# Mutational analysis of a minibinder against 7,8-dihydroneopterin aldolase

The target is 7,8-dihydroneopterin aldolase from Actinomycetota, with the sequence: MAGNLSVKLPALWNCADLMTDRDSAQPPDQICLHGLRMVGIVGVLPEERVRAQPLQIDLDLSVDLVAAGSSDALTDTVDYGAICDALDETVRTAQPELLERLAAQLAAAVFSVDPRIDGLQISVAKLRPPVPHDLASSGVTITRRRSA

The starting binder is a helical protein of 68 residues: SDKRRLAREKELFLFIYDMIKSGRLEVDDETLDYANELKEQPDGITDAEEFLAKAEKLEVMVNEDMQR

A model of the two together, with the target as the first chain:
Amino acid sequence: MAGNLSVKLPALWNCADLMTDRDSAQPPDQICLHGLRMVGIVGVLPEERVRAQPLQIDLDLSVDLVAAGSSDALTDTVDYGAICDALDETVRTAQPELLERLAAQLAAAVFSVDPRIDGLQISVAKLRPPVPHDLASSGVTITRRRSA
Amino acid sequence: SDKRRLAREKELFLFIYDMIKSGRLEVDDETLDYANELKEQPDGITDAEEFLAKAEKLEVMVNEDMQR
């Protein structure tokens, strides 16, 4: 019964929750999908409207994992294959001008996959930024909670 | 530098190429032939701007196929 509550530093995006009451002091369980690469239309430049440019998505989902950890049942956790499918479909169809808009649309799509997702942090990045600088990527990160 | 940029552009091309070969990115035969040709060039392209131009052309061809 002598166990540590946490072995890892919680994600920064959850700091406000950790500073409120006892339940908020705990880092949330997460499902993490990192390095999801795809191609798509996003951007304001004319060349970006016709080129399926390389993108990367990183996603952390806030989901209670206690039941899945106890049951070993796939139905007790979120199907991250379905999450990836929803992300891919959104990139293929939305094609907005701003990365901020794409990120918001991706977040909405993710929340629609499974009601057990309480929150998320999503990053969307252009892997070839359209600037005359040696910049490896440019992107946005947004943090969202499911609305009451 | 140009060498680092070239290596990164080749890396970006390779993930798109893998998507085409795996069928996750459905393309027509012309696009596949172009991607294969870029993959197999005998001496390798050493100029980052030249490689980028070819990679961007592939991305346009991919978009045209996806709009189908």

All structures and binding effects described here come from computation, and none has been measured at the bench.

The target site combines strand residues (Arg37, Met38, Val39, Pro54) with loop residues (Ile41, Arg51, Ala52, Leu127, Arg128, Asp134, Ala136) and the helical Val50 and Arg92. At the outset, helix 1 of the binder lies across the strands and Leu127, while helix 3 follows target residues Val50 to Ala52. Both helices reach the target's Arg128. Each design is made from, and compared with, the parent sequence, meaning the best one obtained so far.

## E56Y

Once E56Y is made, the binder is predicted to grip the target about as tightly as the parent sequence does, and the mutation is not kept. Glu56, in binder helix 3, forms a salt bridge with target Arg51. Tyrosine gives up the charge pair but lies against both Arg51 and Arg128, so contact between its ring and the arginines may offset the loss.

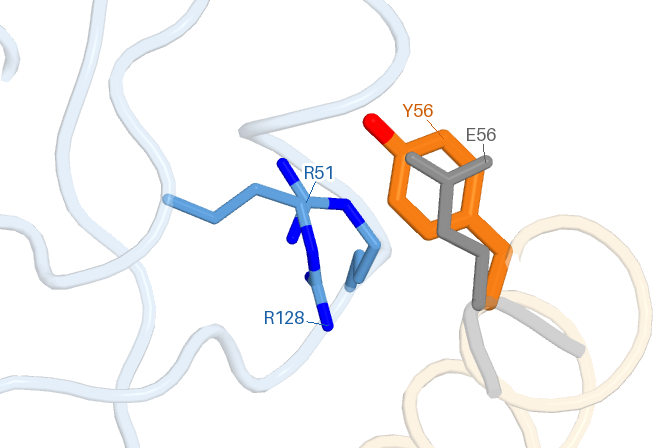
E56Y beside target Arg51 and Arg128, with the old side chain in gray, the new one in orange and target residues in blue. Only one of the repeated predictions is pictured each time, with dashes for its possible hydrogen bonds; the text follows the consensus of the predictions, so the two can differ.

## F15W

Should F15W be adopted, the target is expected to be held about equally tightly, so the parent sequence stands. Phe15, in binder helix 1, rests against target Arg37, Pro54 and Leu127. Tryptophan retains Arg37 and Leu127 but loses Pro54, which suggests that the larger ring finds no extra surface to cover.

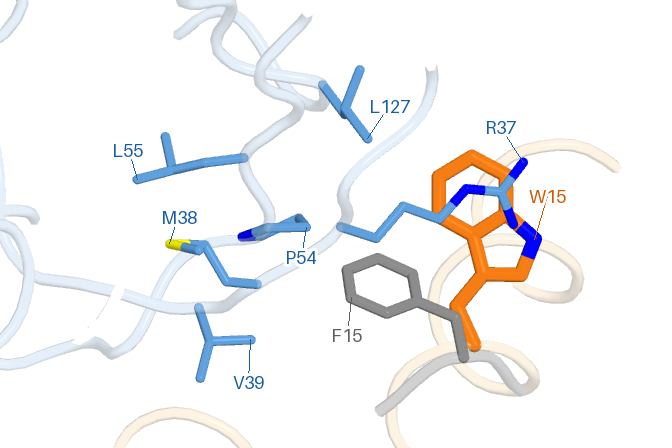
F15W with target Arg37, Met38, Val39, Pro54, Leu55 and Leu127.

## I16L

On the computed evidence, I16L is a large loss for binding, and it is discarded. Ile16 of binder helix 1 touches target Val39, whereas leucine finds no lasting partner. Elsewhere, binder Arg8 and Glu11 gain salt bridges and Met19 reaches Val39, but Arg8 loses its hydrogen bond to the target's Leu127 backbone and Leu52 leaves target Arg128. Since the two side chains are isomers, shape probably matters here more than hydrophobicity alone.

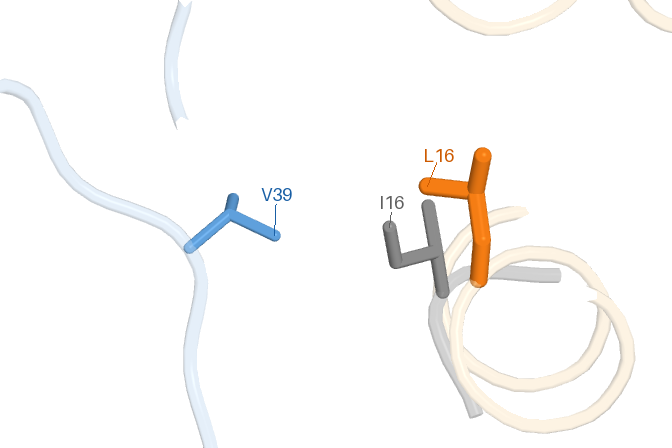
I16L next to target Val39.

## S1A+R8Q+L12P+L25F

In and around the binding region, S1A+R8Q+L12P+L25F is predicted to disfavor binding strongly, and the set is dropped. In the parent sequence, Arg8 meets target Leu127 and Ala136, Leu12 meets Pro54, Leu127 and Arg128, and the loop residue Leu25 meets Val39; Ser1 is free. The mutant cannot be placed reliably on the target. Proline lacks an amide hydrogen and may disrupt helix 1, although its effect cannot be separated from the others.

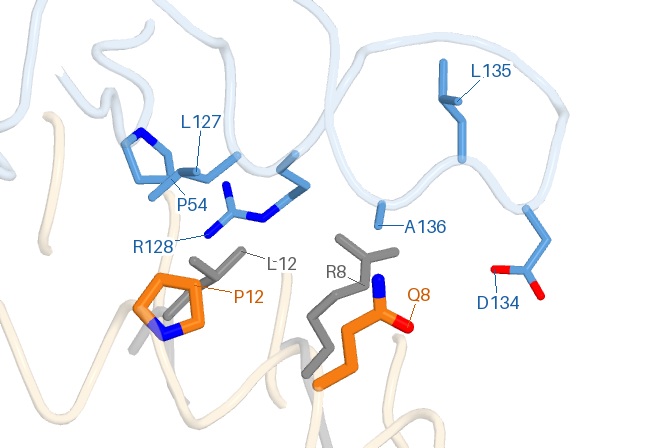
L12P and R8Q near target Pro54, Leu127, Arg128, Asp134 and Ala136.

## L12N

With L12N in place, the modelled grip on the target is tighter, and this design becomes the parent sequence. Of the target residues touched by Leu12, asparagine keeps Pro54 and releases Leu127 and Arg128. Binder Arg8 exchanges its hydrogen bond to the Leu127 backbone for a salt bridge with target Asp134, while binder Glu11 and Arg24 pair with target Arg37 and Asp88, respectively. The small polar residue may let helix 1 settle in a way that suits these charge pairs.

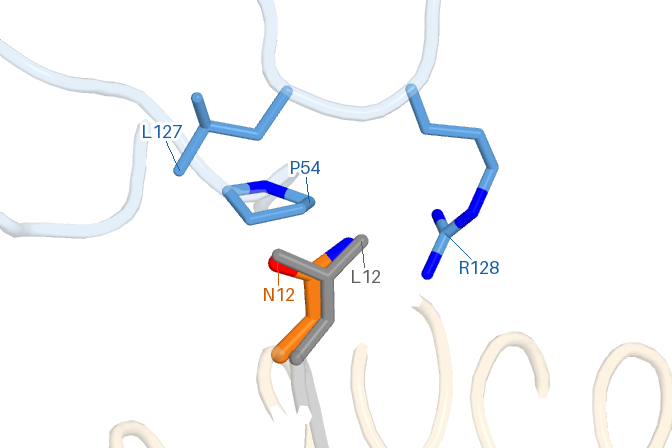
L12N with target Pro54, Leu127 and Arg128.

## R8N

Should R8N be adopted, the target is predicted to be held far more weakly, so arginine stays. Arg8 in binder helix 1 pairs with target Asp134 and lies against Ala136; asparagine instead hydrogen-bonds to the Leu127 backbone. Binder Phe15 also loses target Pro54 and Leu127, and binder Arg24 loses Asp88. A short neutral side chain seems unable to anchor this end of the helix.

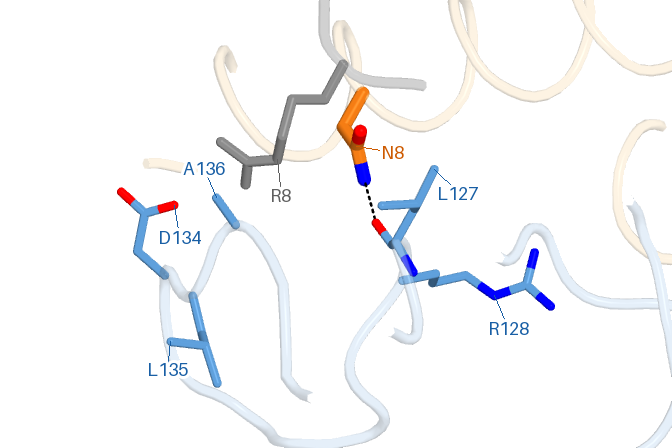
R8N near target Leu127, Arg128, Asp134 and Ala136.

## M66W

By prediction, M66W is a gain for binding, and it joins L12N in the parent sequence. Met66, near the end of binder helix 3, contacts only target Arg92. Tryptophan preserves that contact and extends to Val39, Gly40 and Ala52. Its broad indole ring plausibly covers nonpolar surface, and the backbone exposed at glycine, that the slender methionine leaves open.

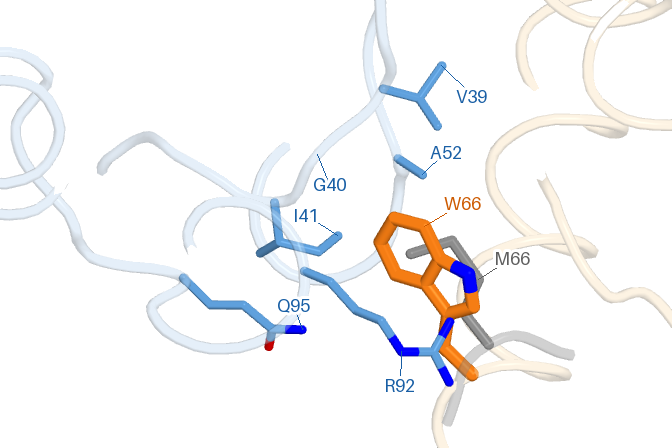
M66W among target Val39, Gly40, Ile41, Ala52, Arg92 and Gln95.

## L52W

Within the binding face of helix 3, L52W strongly disfavors computed binding and is not retained. Both leucine and tryptophan lie against target Arg128, so the contacts do not explain the result. The larger ring may simply be hard to accommodate.

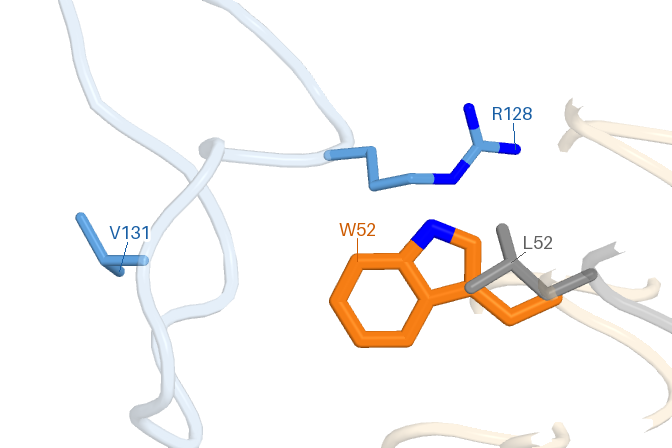
L52W beside target Arg128 and Val131.

## R8Y+E9Y+N12V+I16Y

Once R8Y+E9Y+N12V+I16Y is introduced, the binder is expected to grip far more loosely, and the parent sequence is unchanged. All of these positions lie in helix 1. Tyr8 trades target Asp134 and Ala136 for Arg128 and the Leu127 backbone, while Tyr9 loses the glutamate's salt bridge to Arg128 without replacing it. Position 12 moves from target Pro54 to Arg128, and position 16 from Val39 to Pro54.

Binder Glu11 also parts from target Arg37. The loss of the helix's charge pairs is a likely cause, evidently not offset by new contacts from binder Asn63, but no single mutation can be blamed.

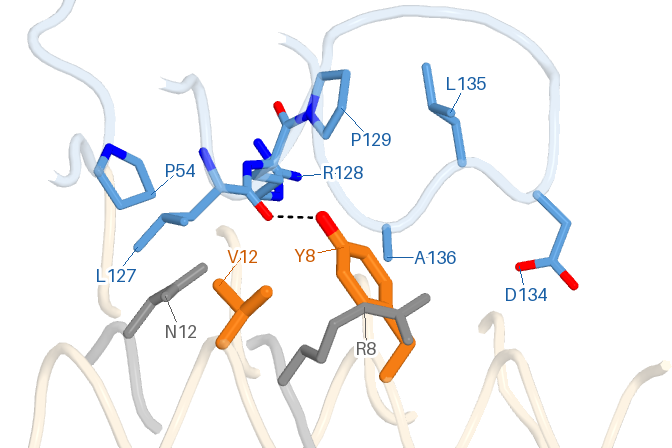
R8Y and N12V with target Pro54, Leu127, Arg128, Asp134 and Ala136.

## E9N+N12V+L52F+E56Q

If E9N+N12V+L52F+E56Q is adopted, the predicted hold on the target is much weaker, so the design is set aside. Binder Asn9 only grazes target Arg128, and Gln56 touches Arg51 without the former salt bridge. Val12 adds Arg128 to its Pro54 contact, and Phe52 lies against Arg128 as leucine does. Binder Ser1, Glu11 and Ile16 lose their respective contacts with target Asp134, Arg37 and Val39. Removing two acids opposite an arginine-rich surface may contribute, though neither change is isolated here.

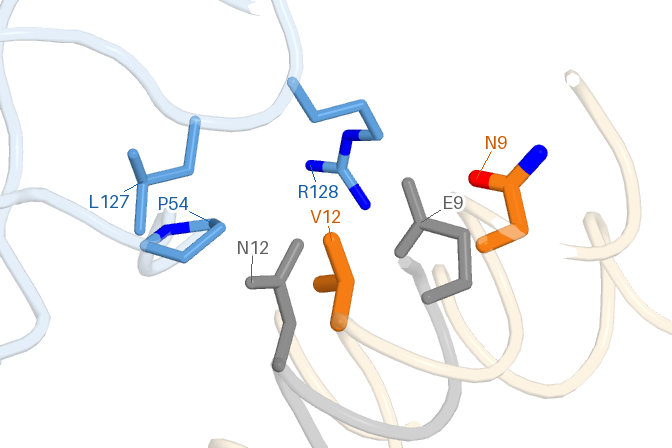
N12V and E9N near target Pro54, Leu127 and Arg128.

## N36E

As modelled, N36E is of little consequence for binding, and it is not carried forward. Position 36 lies in binder helix 2, where neither asparagine nor glutamate makes a persistent contact with the target. The added charge apparently has no partner within reach.

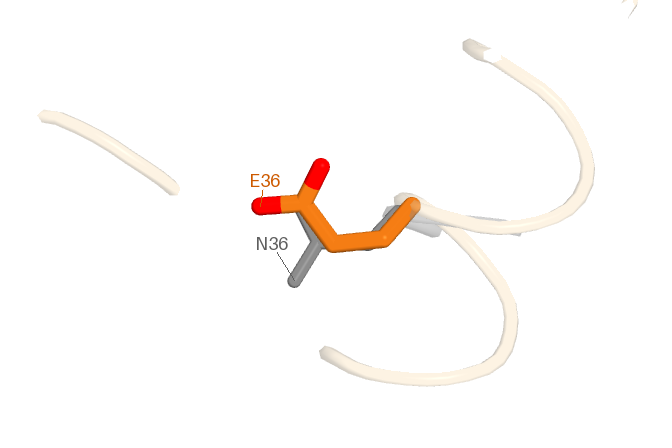
N36E, with no target residue close enough to be drawn.

## R8A

At the binding face of helix 1, R8A is predicted to disfavor binding severely and is rejected. Alanine touches target Arg128 in place of Asp134 and Ala136, and the binder shifts position. Its Phe15 leaves target Pro54 and Leu127 and gains Val39, its Met19 leaves Met38, and its Glu9 gains a salt bridge with Arg51. Together with R8N, this suggests that the reach and charge of arginine keep the helix in register.

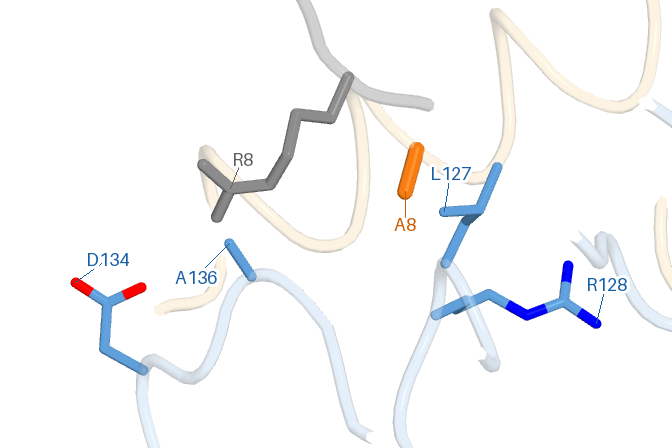
R8A with target Leu127, Arg128, Asp134 and Ala136.

## E11P

After E11P, the computed grip is far looser than that of the parent sequence, which is retained. Glu11 in binder helix 1 forms a salt bridge with target Arg37, and no dependable bound arrangement emerges for the mutant. Proline both removes the charge and interrupts helical hydrogen bonding, so the result need not reflect the salt bridge alone.

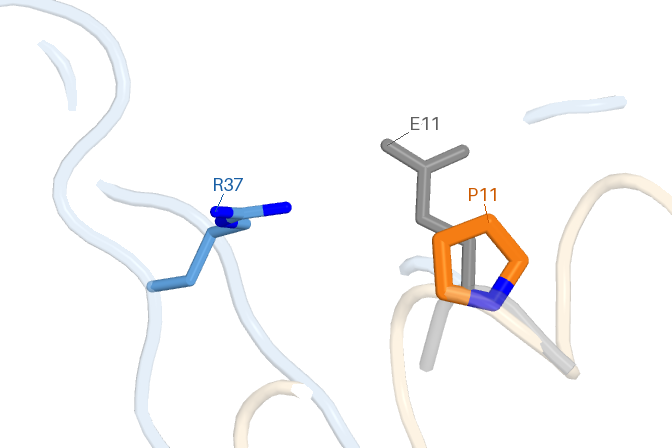
E11P, laid onto the pose of the parent sequence, beside target Arg37.

## V60W

Should V60W be adopted, the target is expected to be held about as tightly as before, and valine remains. Val60 in binder helix 3 contacts target Arg51, whereas tryptophan contacts Val50. Binder Arg24 also gains a hydrogen bond to the target's Arg37 backbone. The ring seems to exchange one contact for another of similar value.

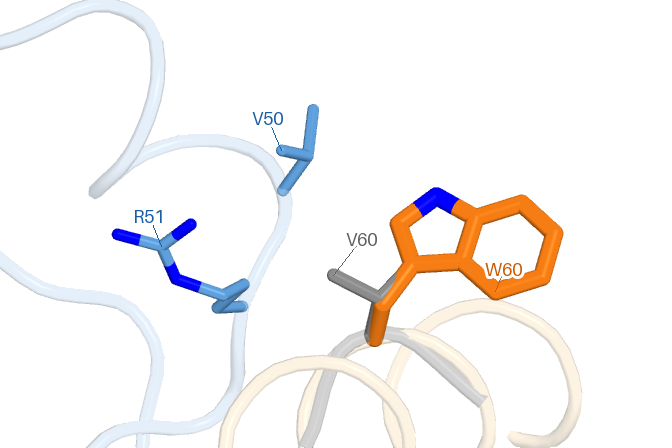
V60W beside target Val50 and Arg51.

## V60M

Judged by the prediction, V60M makes little difference to binding and is not kept. Methionine preserves the contact with target Arg51 and adds Val50, and binder Arg24 again bonds to the backbone of target Arg37. Position 60 thus appears to tolerate added nonpolar bulk without profiting from it.

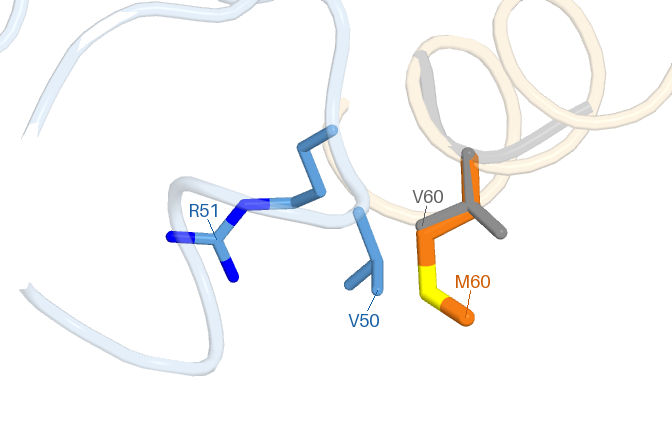
V60M beside target Val50 and Arg51.

## K3E+F15M+M19L+W66R

Spread across helices 1 and 3, K3E+F15M+M19L+W66R strongly disfavors modelled binding and is discarded. Binder position 3 remains off the interface, and Leu19 keeps the contact with target Met38. Met15 holds target Arg37 and Pro54 but loses Met38 and Leu127, both of which Phe15 touches in this parent. Arg66 stays against target Arg92 and pairs with Asp88, but uncovers Val39, Gly40 and Ala52.

Binder Arg8 also disengages from target Asp134 and Ala136. Reduced aromatic coverage is a reasonable explanation, though the individual effects are unresolved.

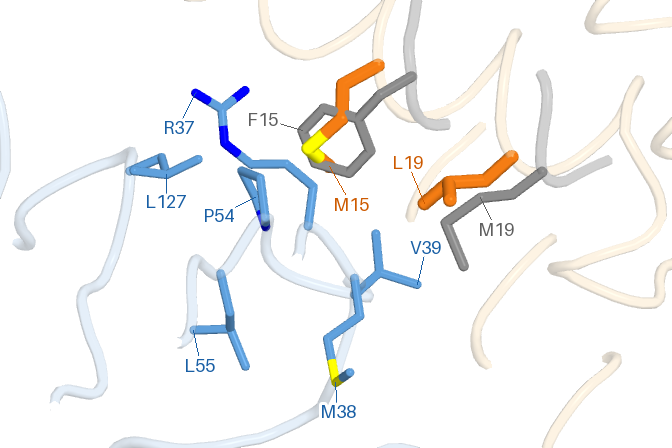
F15M and M19L with target Arg37, Met38, Val39, Pro54 and Leu127.

## E59Q

Once E59Q is made, the binder is predicted to grip far more loosely, so glutamate is preserved. Glu59 in binder helix 3 forms salt bridges with target Arg51 and Arg128 and sits against Ala52, to which it is hydrogen-bonded backbone to backbone. The mutant's placement on the target is uncertain. Because glutamine is nearly the same size and suits a helix, the negative charge is probably what matters.

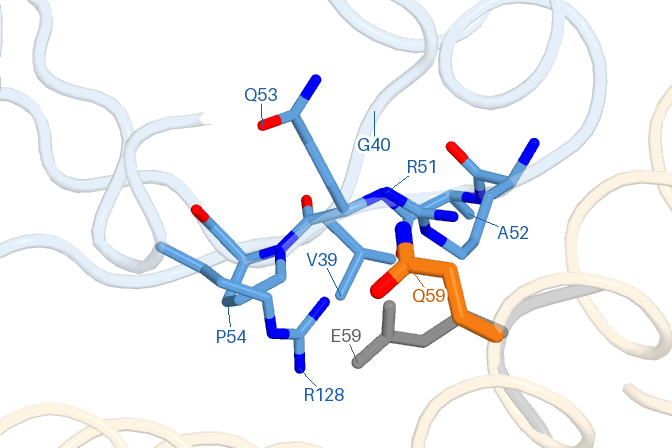
E59Q, laid onto the pose of the parent sequence, near target Arg51, Ala52 and Arg128.

## S1E+E11P+L25V+A55L

If S1E+E11P+L25V+A55L is adopted, the expected hold on the target is far weaker, and none of the mutations is kept. In the parent sequence, the Ser1 backbone bonds to target Asp134, Glu11 pairs with Arg37, Leu25 touches Val39, and Ala55 in helix 3 just brushes Arg128. No trustworthy complex is obtained for the mutant. E11P has a similar effect alone and could account for the result, leaving the other mutations unjudged.

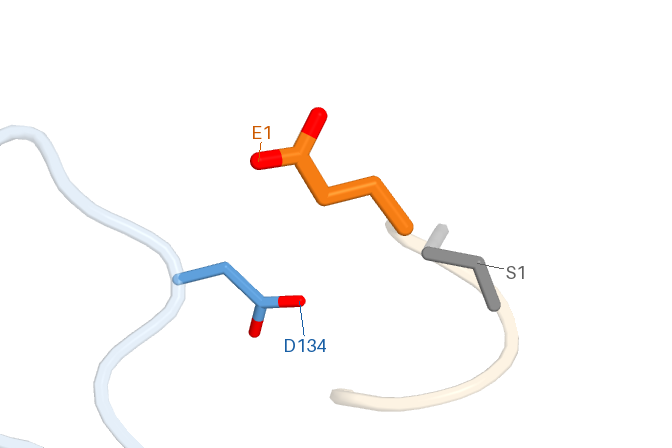
S1E next to target Asp134.

## M19L+P42L+E56L+V60E

In computed terms, M19L+P42L+E56L+V60E is a gain for binding, and the whole set enters the parent sequence. In binder helix 3, Leu56 gives up the salt bridge to target Arg51 but lies against both Arg51 and Arg128, while Glu60 adds a salt bridge to valine's Arg51 contact. Leu19 only skims target Arg37 and Met38, where methionine rests against Met38, and position 42 in helix 2 stays off the interface. Binder Arg24 gains a salt bridge with target Asp85, and Trp66 reaches target Ile41.

In effect, the acid moves one helical turn, which may free position 56 to cover the aliphatic parts of the arginines. Removing proline might also steady helix 2. The gain, however, can be assigned only to the combination.

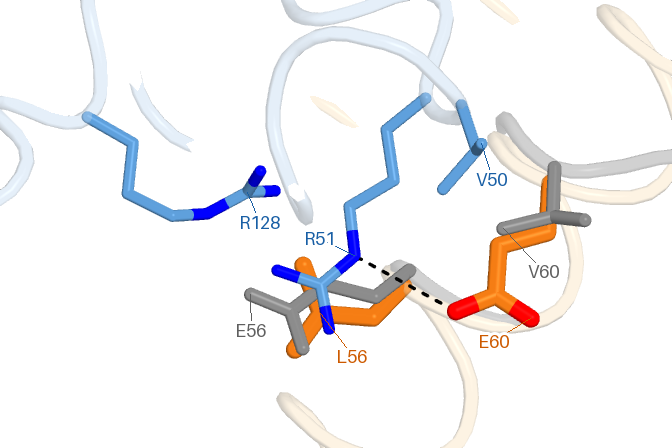
E56L and V60E with target Val50, Arg51 and Arg128.

## L12N+M19L+P42L+E56L+V60E+M66W

The best design overall, predicted to bind far better than the starting binder and with a confidently modelled interface, is: SDKRRLAREKENFLFIYDLIKSGRLEVDDETLDYANELKEQLDGITDAEEFLAKALKLEEMVNEDWQR

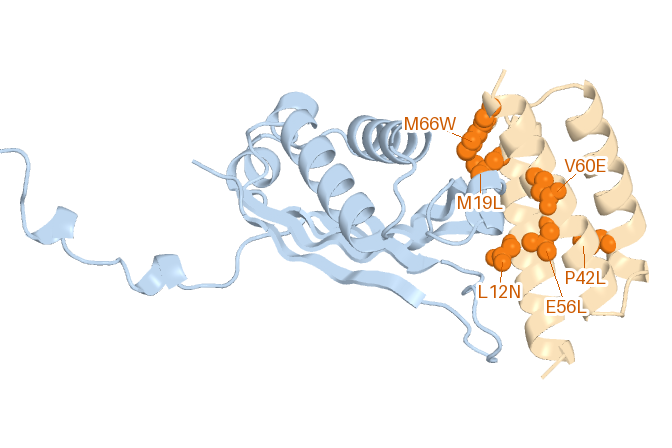
The whole final complex, with the target in pale blue, the binder in pale orange and side chains that differ from the start as orange spheres.

The predictions favor a binder that answers the target's charges while fitting its nonpolar patches closely. On helix 1, they favor arginine at position 8 facing target Asp134, phenylalanine at 15 over Pro54 and Leu127, and isoleucine at 16 against Val39. Tryptophan at 15 adds nothing, and asparagine is preferred to leucine at 12. Binder Glu9 and Glu11 pair with target Arg128 and Arg37, binder Arg4 with Asp134, and binder Arg24 with Asp85 and Asp88, although the separate value of these pairs is not established.

On helix 3, the predictions favor glutamate at position 59, which in the final complex pairs with target Arg128, and tryptophan at 66 across Val39, Gly40, Ile41, Ala52 and Arg92. Leucine suits position 52, while positions 56 and 60 are more permissive, with leucine and glutamate favored as part of a combination. Binder Val62 and Asn63, never varied, complete the contact with target Ala52, Val50 and Ile41. The changes to avoid, on this computed evidence, are proline within helix 1, loss of charge at position 8 or 59, leucine at 16 and tryptophan at 52.